Mutations in a minibinder directed against VexR

The target was VexR, the transcriptional repressor of a multidrug/detergent efflux pump from Shewanella.

Target sequence: MDSKRDLILRSAEKIIATEGLHNLSMQKLAVDAGVAAGTIYRYFKDKEDLIIKLRKDVLQQIASKLLENIDEGSFDEKFRRLWFNIVELGREQSHANLSFAQYSHLPGVDAPEHQAFEREIFQPLHQLFEQAKGQGVIQPLNNALLFSIAFEPAVAIAKRLRRGHLQCTEHEIQQACELCLQAISVTL

Starting sequence of the 90-residue minibinder: GAKEVEAAFQKLLGAETEADQERRFQELKEAMRRMKEAGGVEELKLLVVAMLREAGAQGKVHAFPAVVQITRELMTKEEKQDIQDMLRAN

This is the structural model for those sequences.
């Protein structure tokens, strides 16, 4: 069943994506979502509470896209799919959805509670890497180090592509993915 | 043979000091060299796969690179490719 809570979150997301966080008000949100102002306060105490719940909701949407089809194929195939999903999400600019860059700048994303929530949502990724370590295919390093080595370059590349600070072919982006995969892989 | 390699590997996994790790590294290397020289290379490939998987599952920062280094030193390019193919199967 559709939920007024979800309608409100989608409207908040749209307003932030198109007009910025500073232009979000509870009254504007009610108008855009098509609900009475009192209805907003049944779901969200104030703007701060709304932002807390919005960043969790947006993270769930991001994780759903990043982890799509993560159960299929070899580790290398799963890695490549995830890596390119990161680039594509980092390149996106949408009037309806927050980009990954916009999500990353929301207040509170670095708070310990939100970071704990992020770890829970990305548990399948952690499990994938633990399995790969137990298979001897990747270096047995802490997962945070592996993610930093393997995936932060994809975030950086996506940012440069979005800003027009990098022109390259799809083949060159694929080569970057292979370099990141190689950096964490066991090579004999 | 294989029991010597397995025993040397278990000692390497349990080694805690740098001196003990170096000693156990050399013992494992010699055991693997003897096994290969005795014609046991096919079984040794399987042992390398098992050792890397065990060290990887336990997160042993000293043992995993040690097995990699010894394998690089003792195995041919084709033998190393066979091991990598086995690791990446599934």
């Amino acid at each position: 069943m559709d939920s007024k809570r979800d309608l409100i979150l989608r409207s908040a997301e749209k307003i932030i994506a198109t007009e910025g966080l500073h232009n979000l008000s509870m009254q504007k949100l009610a108008v855009d979502a098509g609900v009475a102002a009192g209805t907003i306060y049944r779901y969200f105490k104030d703007k701060e509470d709304l932002i807390i719940k919005l960043r969790k909701d947006v993270l769930q949407q991001i994780a759903s896209k990043l982890l799509e089809n993560i159960d299929e194929g070899s580790f290398d195939e799963k890695f490549r799919r995830l890596w390119f999903n990161i680039v594509e999400l980092g390149r996106e600019q949408s009037h309806a959805n927050l980009s990954f860059a916009q999500y990353s700048h929301l207040p509170g994303v670095d708070a310990p509670e939100h970071q704990a929530f992020e770890r829970e949502i990305f548990q399948p990724l952690h499990q994938l890497f633990e399995q790969a370590k137990g298979q001897g295919v990747i270096q047995p390093l802490n997962n945070a180090l592996l993610f930093s080595i393997a995936f932060e370059p994809a975030v950086a590349i996506a940012k440069r592509l979005r800003r027009g600070h990098l022109q390259c072919t799809e083949h060159e982006i694929q080569q970057a993915c292979e370099l990141c995969l190689q950096a964490i892989s066991v090579t004999l | 043979g294989a029991k010597e390699v397995e025993a040397a590997f278990q000692k390497l996994l349990g080694a805690e000091t740098e001196a003990d790790q170096e000693r156990r590294f050399q013992e494992l290397k010699e055991a693997m060299r003897r096994m290969k020289e005795a014609g046991g290379v096919e079984e040794l490939k399987l042992l390398v796969v098992a050792m890397l998987r065990e060290a990887g599952a336990q997160g042993k920062v000293h043992a995993f690179p040690a097995v990699v280094q010894i394998t690089r030193e003792l195995m041919t390019k084709e033998e190393k490719q066979d091991i990598q193919d086995m690791l990446r199967a599934n």

All structures and effects on binding described here came from computation, and none was measured.

The first mutant changed binder arginine 88, in helix 5, to tryptophan. The arginine had formed a salt bridge with target Asp76, rested against Val137, and hydrogen-bonded to Ser185 and the Val137 backbone. Predicted affinity was higher, and this design became the baseline for comparison. Trp88 lay against target Phe75, Asp76 and Val137, while binder Gln84 gained a hydrogen bond to the backbone of target Val186. Covering this partly nonpolar patch with a broad ring probably outweighed the lost polar bonds.

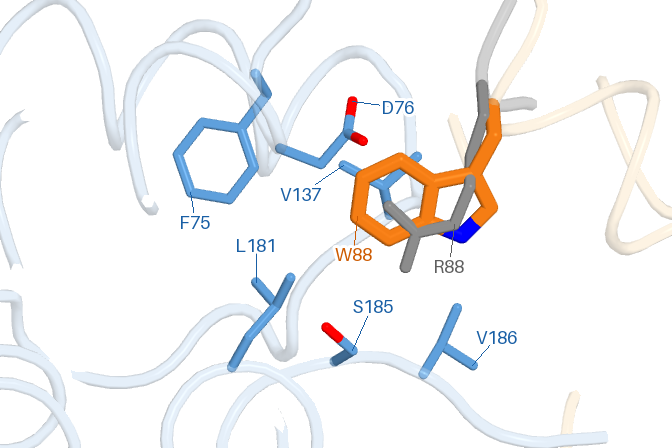
Arginine 88 to tryptophan beside target Phe75, Asp76, Val137 and Ser185, with the old side chain gray, the new one orange and target residues blue. The close-ups each come from a single predicted structure, whose polar contacts are dashed; the text counts only contacts that most of the models share.

Next, valine 68 to alanine in helix 4 was combined with glutamine 84 to leucine in helix 5. Val68 had touched target Leu188, and Gln84 had hydrogen-bonded to the target backbone at Val186 and Leu188. The pair raised predicted affinity and was carried forward. Leu84 packed against target Leu188, Ala68 made little contact, and binder Phe64 now also reached target Ile138 and Gln139. Nonpolar packing or a closer approach of helix 4 may have helped, but neither mutation was tested alone.

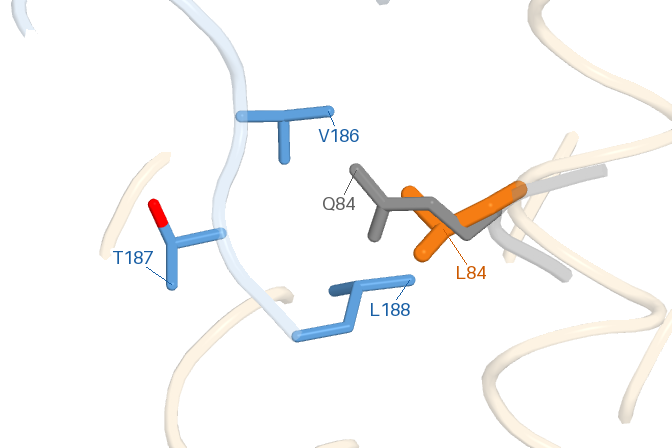
Glutamine 84 to leucine, with target Val186, Thr187 and Leu188.

In helix 3, arginine 53 was mutated to glycine. It had lain against target Gly134 and Gln135 and hydrogen-bonded to the Gln135 backbone. Predicted affinity was about the same, and the baseline was kept. Gly53 only grazed the target from Lys133 to Gly136, suggesting that the arginine's contacts brought little net benefit.

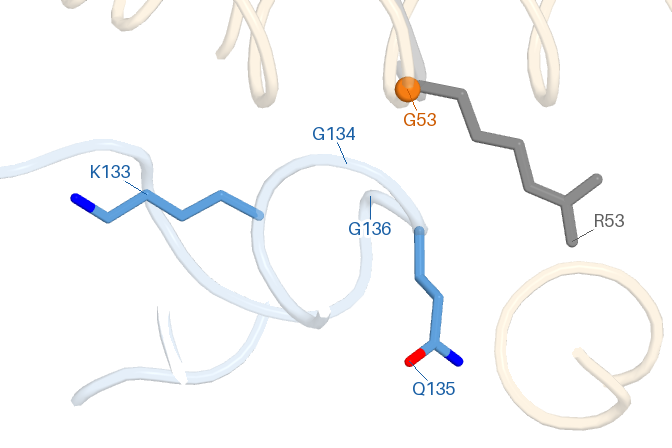
Arginine 53 to glycine, with target Lys133 through Gly136.

Threonine 71, which met target Leu188 from helix 4, was changed to phenylalanine. This mutant had far lower predicted affinity and was set aside. It could not be placed reliably on the target, so its contacts were unknown. The ring may have been too bulky for the space around Leu188.

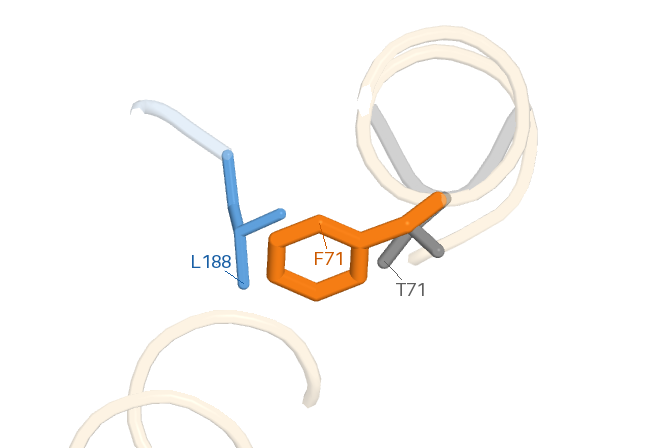
Threonine 71 to phenylalanine, overlaid on the baseline pose beside target Leu188.

Another mutant combined proline 65 to asparagine in helix 4 with lysine 77 to glutamate and lysine 80 to arginine in helix 5. Of the old residues, only Lys80 had touched the target steadily, at Leu188. Predicted affinity was higher, and all three mutations entered the baseline. Arg80 still met Leu188, Asn65 brushed target Gln139, and Glu77 found no lasting partner. Binder Val61 gained contact with target Pro140 and Leu141. Replacing the proline might have let helix 4 settle differently, although the gain could not be assigned to any one mutation.

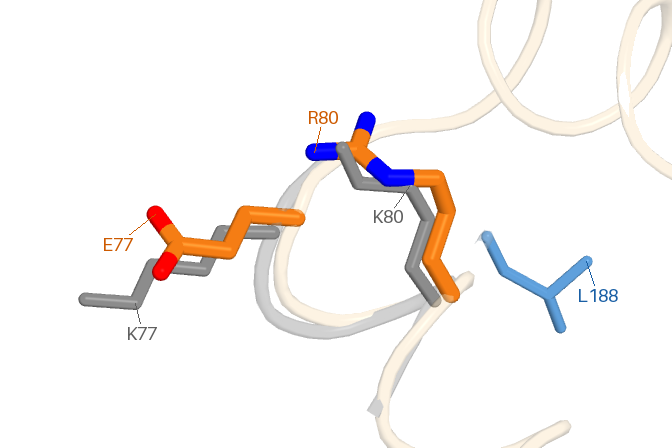
Lysine 80 to arginine and lysine 77 to glutamate, with target Leu188.

Arginine 53, still against target Gly134 and Gln135, was then changed to lysine. There was little change in predicted affinity, so arginine stayed. Lys53 touched Gln135 without making the backbone hydrogen bond, which again appeared dispensable.

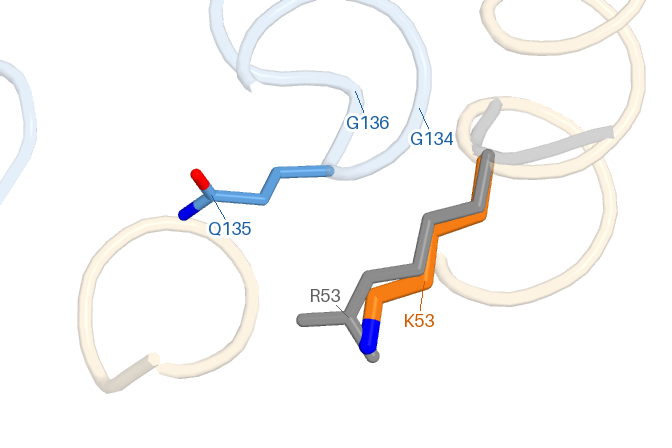
Arginine 53 to lysine, with target Gly134, Gln135 and Gly136.

Arginine 53 to tyrosine was paired with phenylalanine 64 to leucine. Arg53 had contacted target Gly134 and Gln135, while Phe64, in helix 4, had spanned target Gly136, Ile138, Gln139, Pro140 and Val186. Predicted affinity fell far below that of the baseline, which was retained. No dependable bound arrangement emerged. Since position 53 had tolerated other residues, loss of the Phe64 ring was the likelier cause, though the tyrosine could also have interfered.

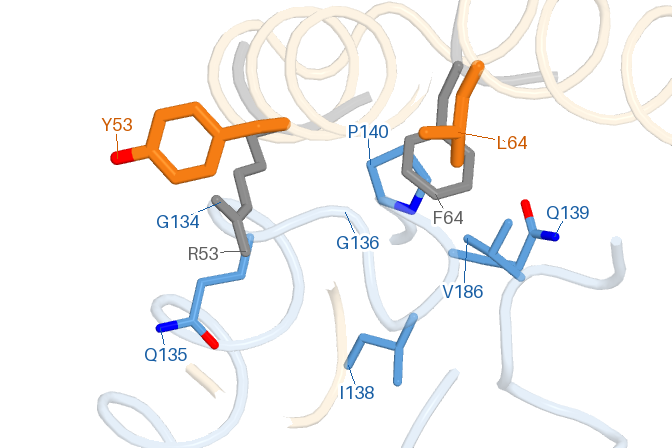
Phenylalanine 64 to leucine and arginine 53 to tyrosine, with target Gly134 through Gly136, Ile138 through Pro140, and Val186.

Glycine 59 to valine, in a binder loop, came together with threonine 71 to isoleucine. The glycine had lightly touched target Pro140, and the threonine had rested on Leu188. Predicted affinity was much lower, and neither mutation was kept. Val59 skimmed target Glu130 and Pro140, and Ile71 still met Leu188. However, binder Val61 lost target Leu141, and binder Phe64 lost target Gln139. Either of the larger, branched side chains may have shifted helix 4 against this target loop.

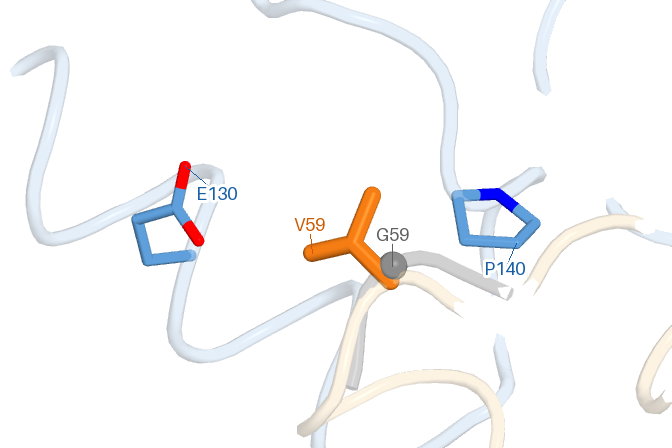
Glycine 59 to valine, with target Glu130 and Pro140.

Phenylalanine 64 was next mutated alone, to isoleucine. Its ring had covered target Gly136, Ile138 through Pro140, and Val186. The result was a far lower predicted affinity, and Phe64 was retained. Ile64 reached only Pro140 and Val186. Binder Arg53 lost its contact with target Gly134 and its hydrogen bond to Gln135, and binder Val61 lost target Leu141. A new hydrogen bond from binder Asn65 to target Gln139 did not compensate. The flat ring apparently seated the binder along this loop in a way that a smaller aliphatic group could not.

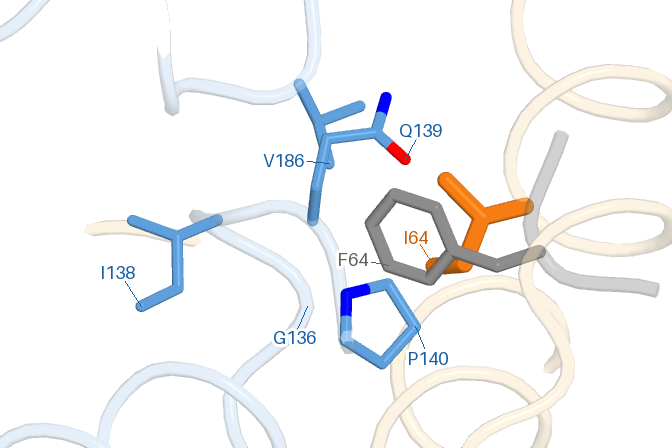
Phenylalanine 64 to isoleucine, with target Gly136, Ile138, Gln139, Pro140 and Val186.

Arginine 72 to valine was tested with tryptophan 88 to isoleucine. From helix 4, Arg72 had hydrogen-bonded to the backbone of target Thr187 and touched Leu188, while Trp88 had covered target Phe75, Asp76 and Val137. Predicted affinity dropped sharply, leaving the baseline in place. The mutant's position on the target was uncertain. Valine has no side-chain hydrogen-bond donor and isoleucine offers less surface than tryptophan, so either could have contributed.

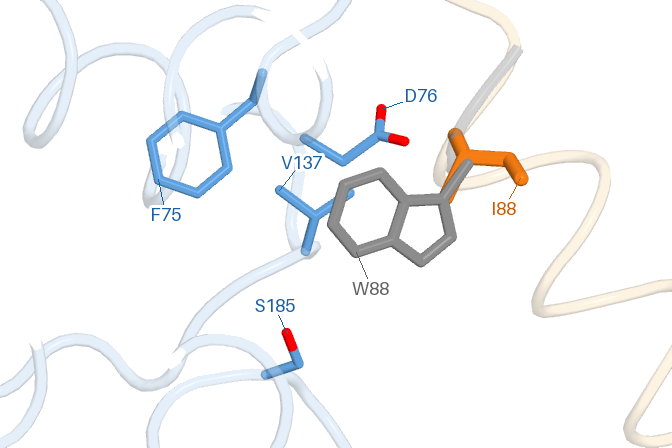
Tryptophan 88 to isoleucine, overlaid on the baseline pose near target Phe75, Asp76, Val137 and Ser185.

A triple mutant carried arginine 72 to threonine, isoleucine 83 to valine and tryptophan 88 to valine. Arg72 had engaged target Thr187 and Leu188, Ile83 had met Leu188 from helix 5, and Trp88 had lain over Phe75, Asp76 and Val137. Its predicted affinity was far lower, and it was discarded. Thr72 and Val83 both touched Leu188, but the hydrogen bond to Thr187 was gone and Val88 scarcely reached Val137. Binder Arg53 also lost target Gly134. The shorter side chains probably left too much surface uncovered, most visibly at position 88, though their effects were not separated.

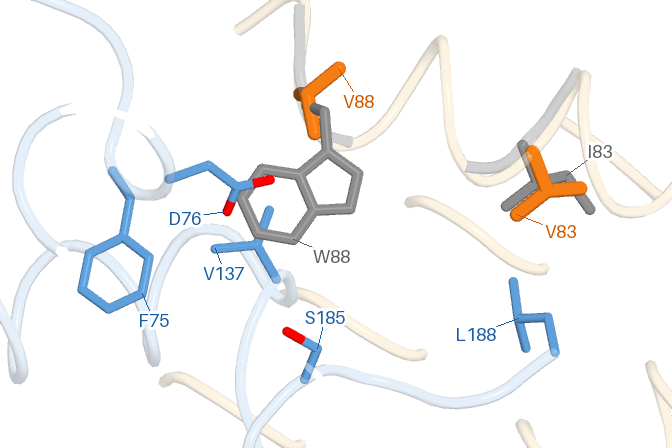
Tryptophan 88 to valine and isoleucine 83 to valine, with target Phe75, Asp76, Val137 and Leu188.

Asparagine 65, in marginal contact with target Gln139, was changed to aspartate. Predicted affinity hardly moved, and the baseline stood. Asp65 made no persistent contact with the target, which may explain why the added charge mattered little.

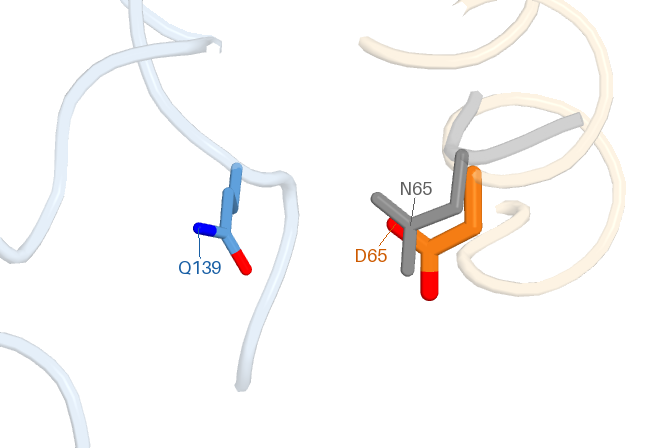
Asparagine 65 to aspartate, with target Gln139.

Glycine 59 to leucine, phenylalanine 64 to isoleucine and threonine 71 to methionine were introduced together. Gly59 had grazed target Pro140, Phe64 had bridged the target's Gly136 to Pro140 loop and Val186, and Thr71 had touched Leu188. The combination gave much lower predicted affinity and was not adopted. Its binding geometry could not be established. Ile64 had been damaging alone and may have sufficed here, leaving the effects of the other two mutations unresolved.

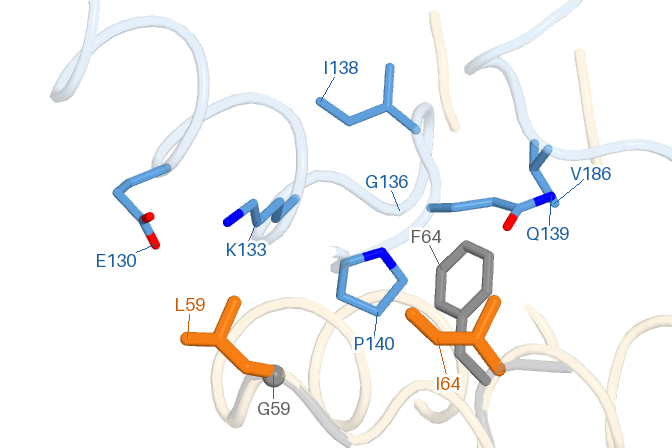
Phenylalanine 64 to isoleucine and glycine 59 to leucine, overlaid on the baseline pose near target Glu130, Lys133, Gly136, Pro140 and Val186.

Lysine 60, a binder loop residue just within reach of target Pro140, was mutated to phenylalanine. Predicted affinity was similar to that of the baseline, which kept its lysine. Phe60 also made only faint contact with Pro140, and presumably sat too far out to bury its ring.

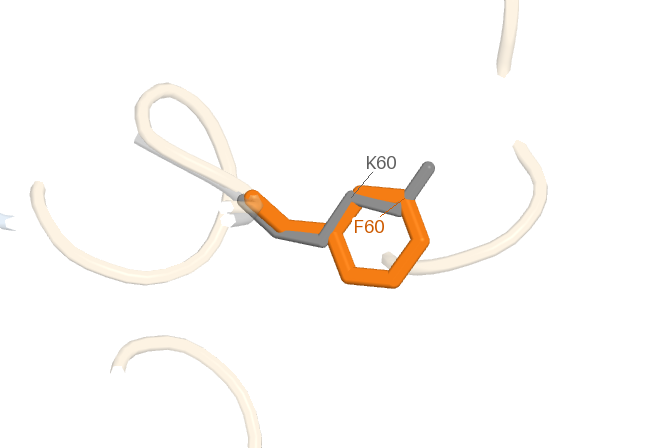
Lysine 60 to phenylalanine, with no target residue near enough to be drawn.

Tryptophan 88, lying on target Phe75, Asp76 and Val137, was changed to tyrosine. This left predicted affinity essentially unchanged, and tryptophan remained. Tyr88 retained Asp76 and Val137 but not Phe75, suggesting that an aromatic ring over the first two was enough.

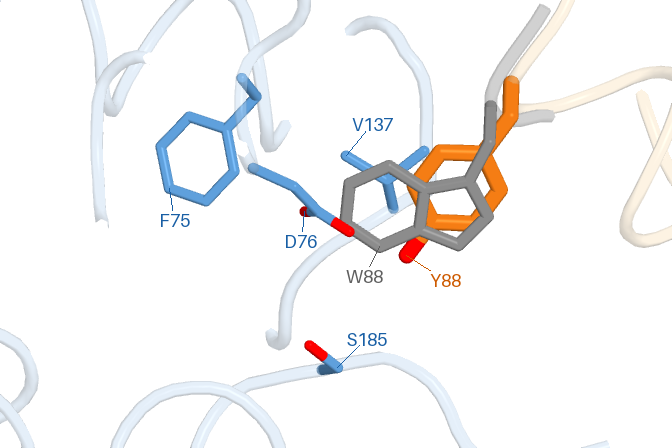
Tryptophan 88 to tyrosine, with target Phe75, Asp76, Val137 and Ser185.

Glycine 59, at the fringe of target Pro140, was mutated to glutamate. Predicted affinity stayed about level, and the mutation was not carried forward. Glu59 lay against target Lys133 and formed a salt bridge with it, but also approached the negatively charged target Glu130. Attraction and repulsion may have roughly cancelled.

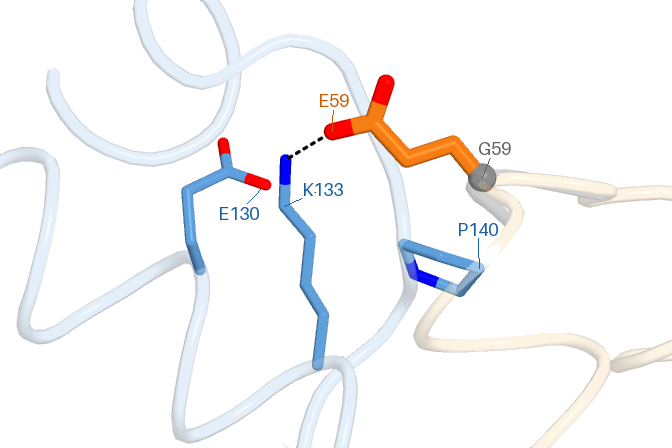
Glycine 59 to glutamate, with target Glu130, Lys133 and Pro140.

Leucine 84, which rested against target Leu188, was changed to methionine. No clear difference in predicted affinity followed, so leucine was kept. Met84 touched target Val186 as well as Leu188, a gain perhaps offset by the cost of ordering a more flexible side chain.

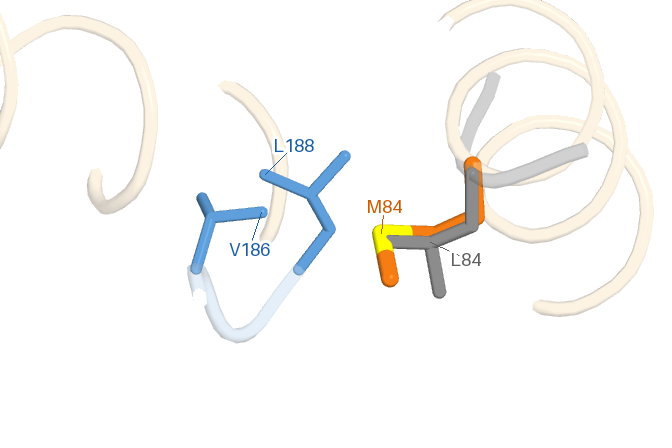
Leucine 84 to methionine, with target Val186 and Leu188.

Valine 61, which contacted target Pro140 and Leu141 from helix 4, was mutated to leucine. Predicted affinity was comparable, and the baseline was unchanged. Leu61 met the same residues, so this nonpolar patch seemed to accept either side chain.

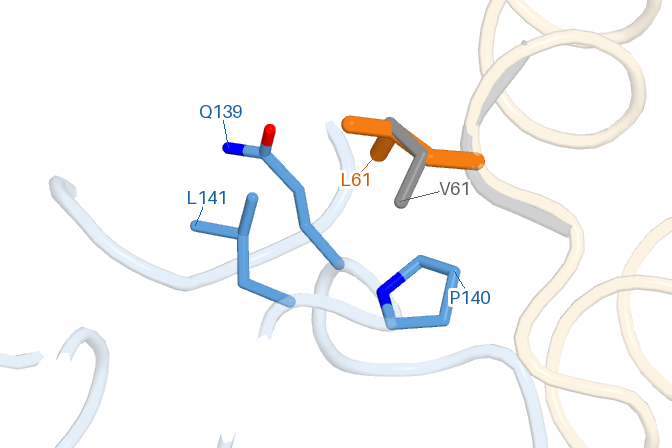
Valine 61 to leucine, with target Gln139, Pro140 and Leu141.

The best design overall was the fifth mutant, whose predicted affinity was far higher than that of the starting design and whose interface was modelled with confidence. It carried proline 65 to asparagine, valine 68 to alanine, lysine 77 to glutamate, lysine 80 to arginine, glutamine 84 to leucine and arginine 88 to tryptophan.

Its sequence was: GAKEVEAAFQKLLGAETEADQERRFQELKEAMRRMKEAGGVEELKLLVVAMLREAGAQGKVHAFNAVAQITRELMTEEERQDILDMLWAN

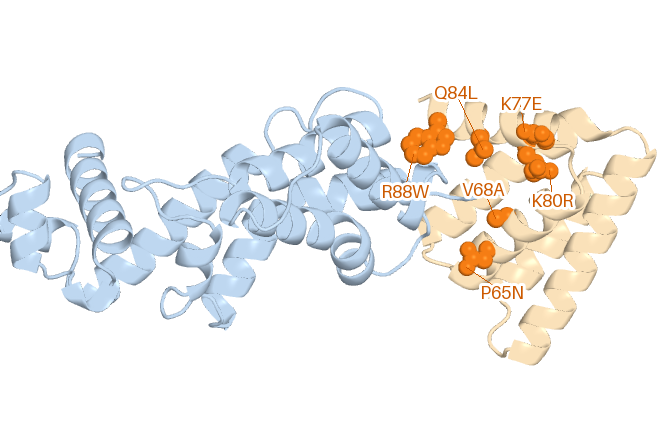
The whole final complex, with the target pale blue, the binder pale orange and side chains that differed from the start shown as orange spheres.

Taken together, the predictions favored a binder with two aromatic anchors. Phe64 spanned the target loop from Gly136 to Pro140 and reached Val186, while tryptophan or tyrosine at position 88 covered target Asp76 and Val137. They also favored close packing around Leu188, the last residue of the target sequence, supplied by binder Leu52, Thr71, Arg72, Arg80, Ile83 and leucine or methionine at position 84. Arg72 added a hydrogen bond to the backbone of target Thr187. Valine or leucine at binder position 61 suited target Pro140 and Leu141, and binder Leu87 lay on target Gly136. Positions 53, 59, 60 and 65 tolerated the single mutations tried, without benefit.

The clearest change to avoid, according to the predictions, was replacing Phe64 with a smaller aliphatic residue or Thr71 with a bulky one. Every mutant that enlarged position 71 had far lower predicted affinity, although only phenylalanine was tested alone. Shortening Arg72 while removing the aromatic ring at position 88 was also strongly disfavored.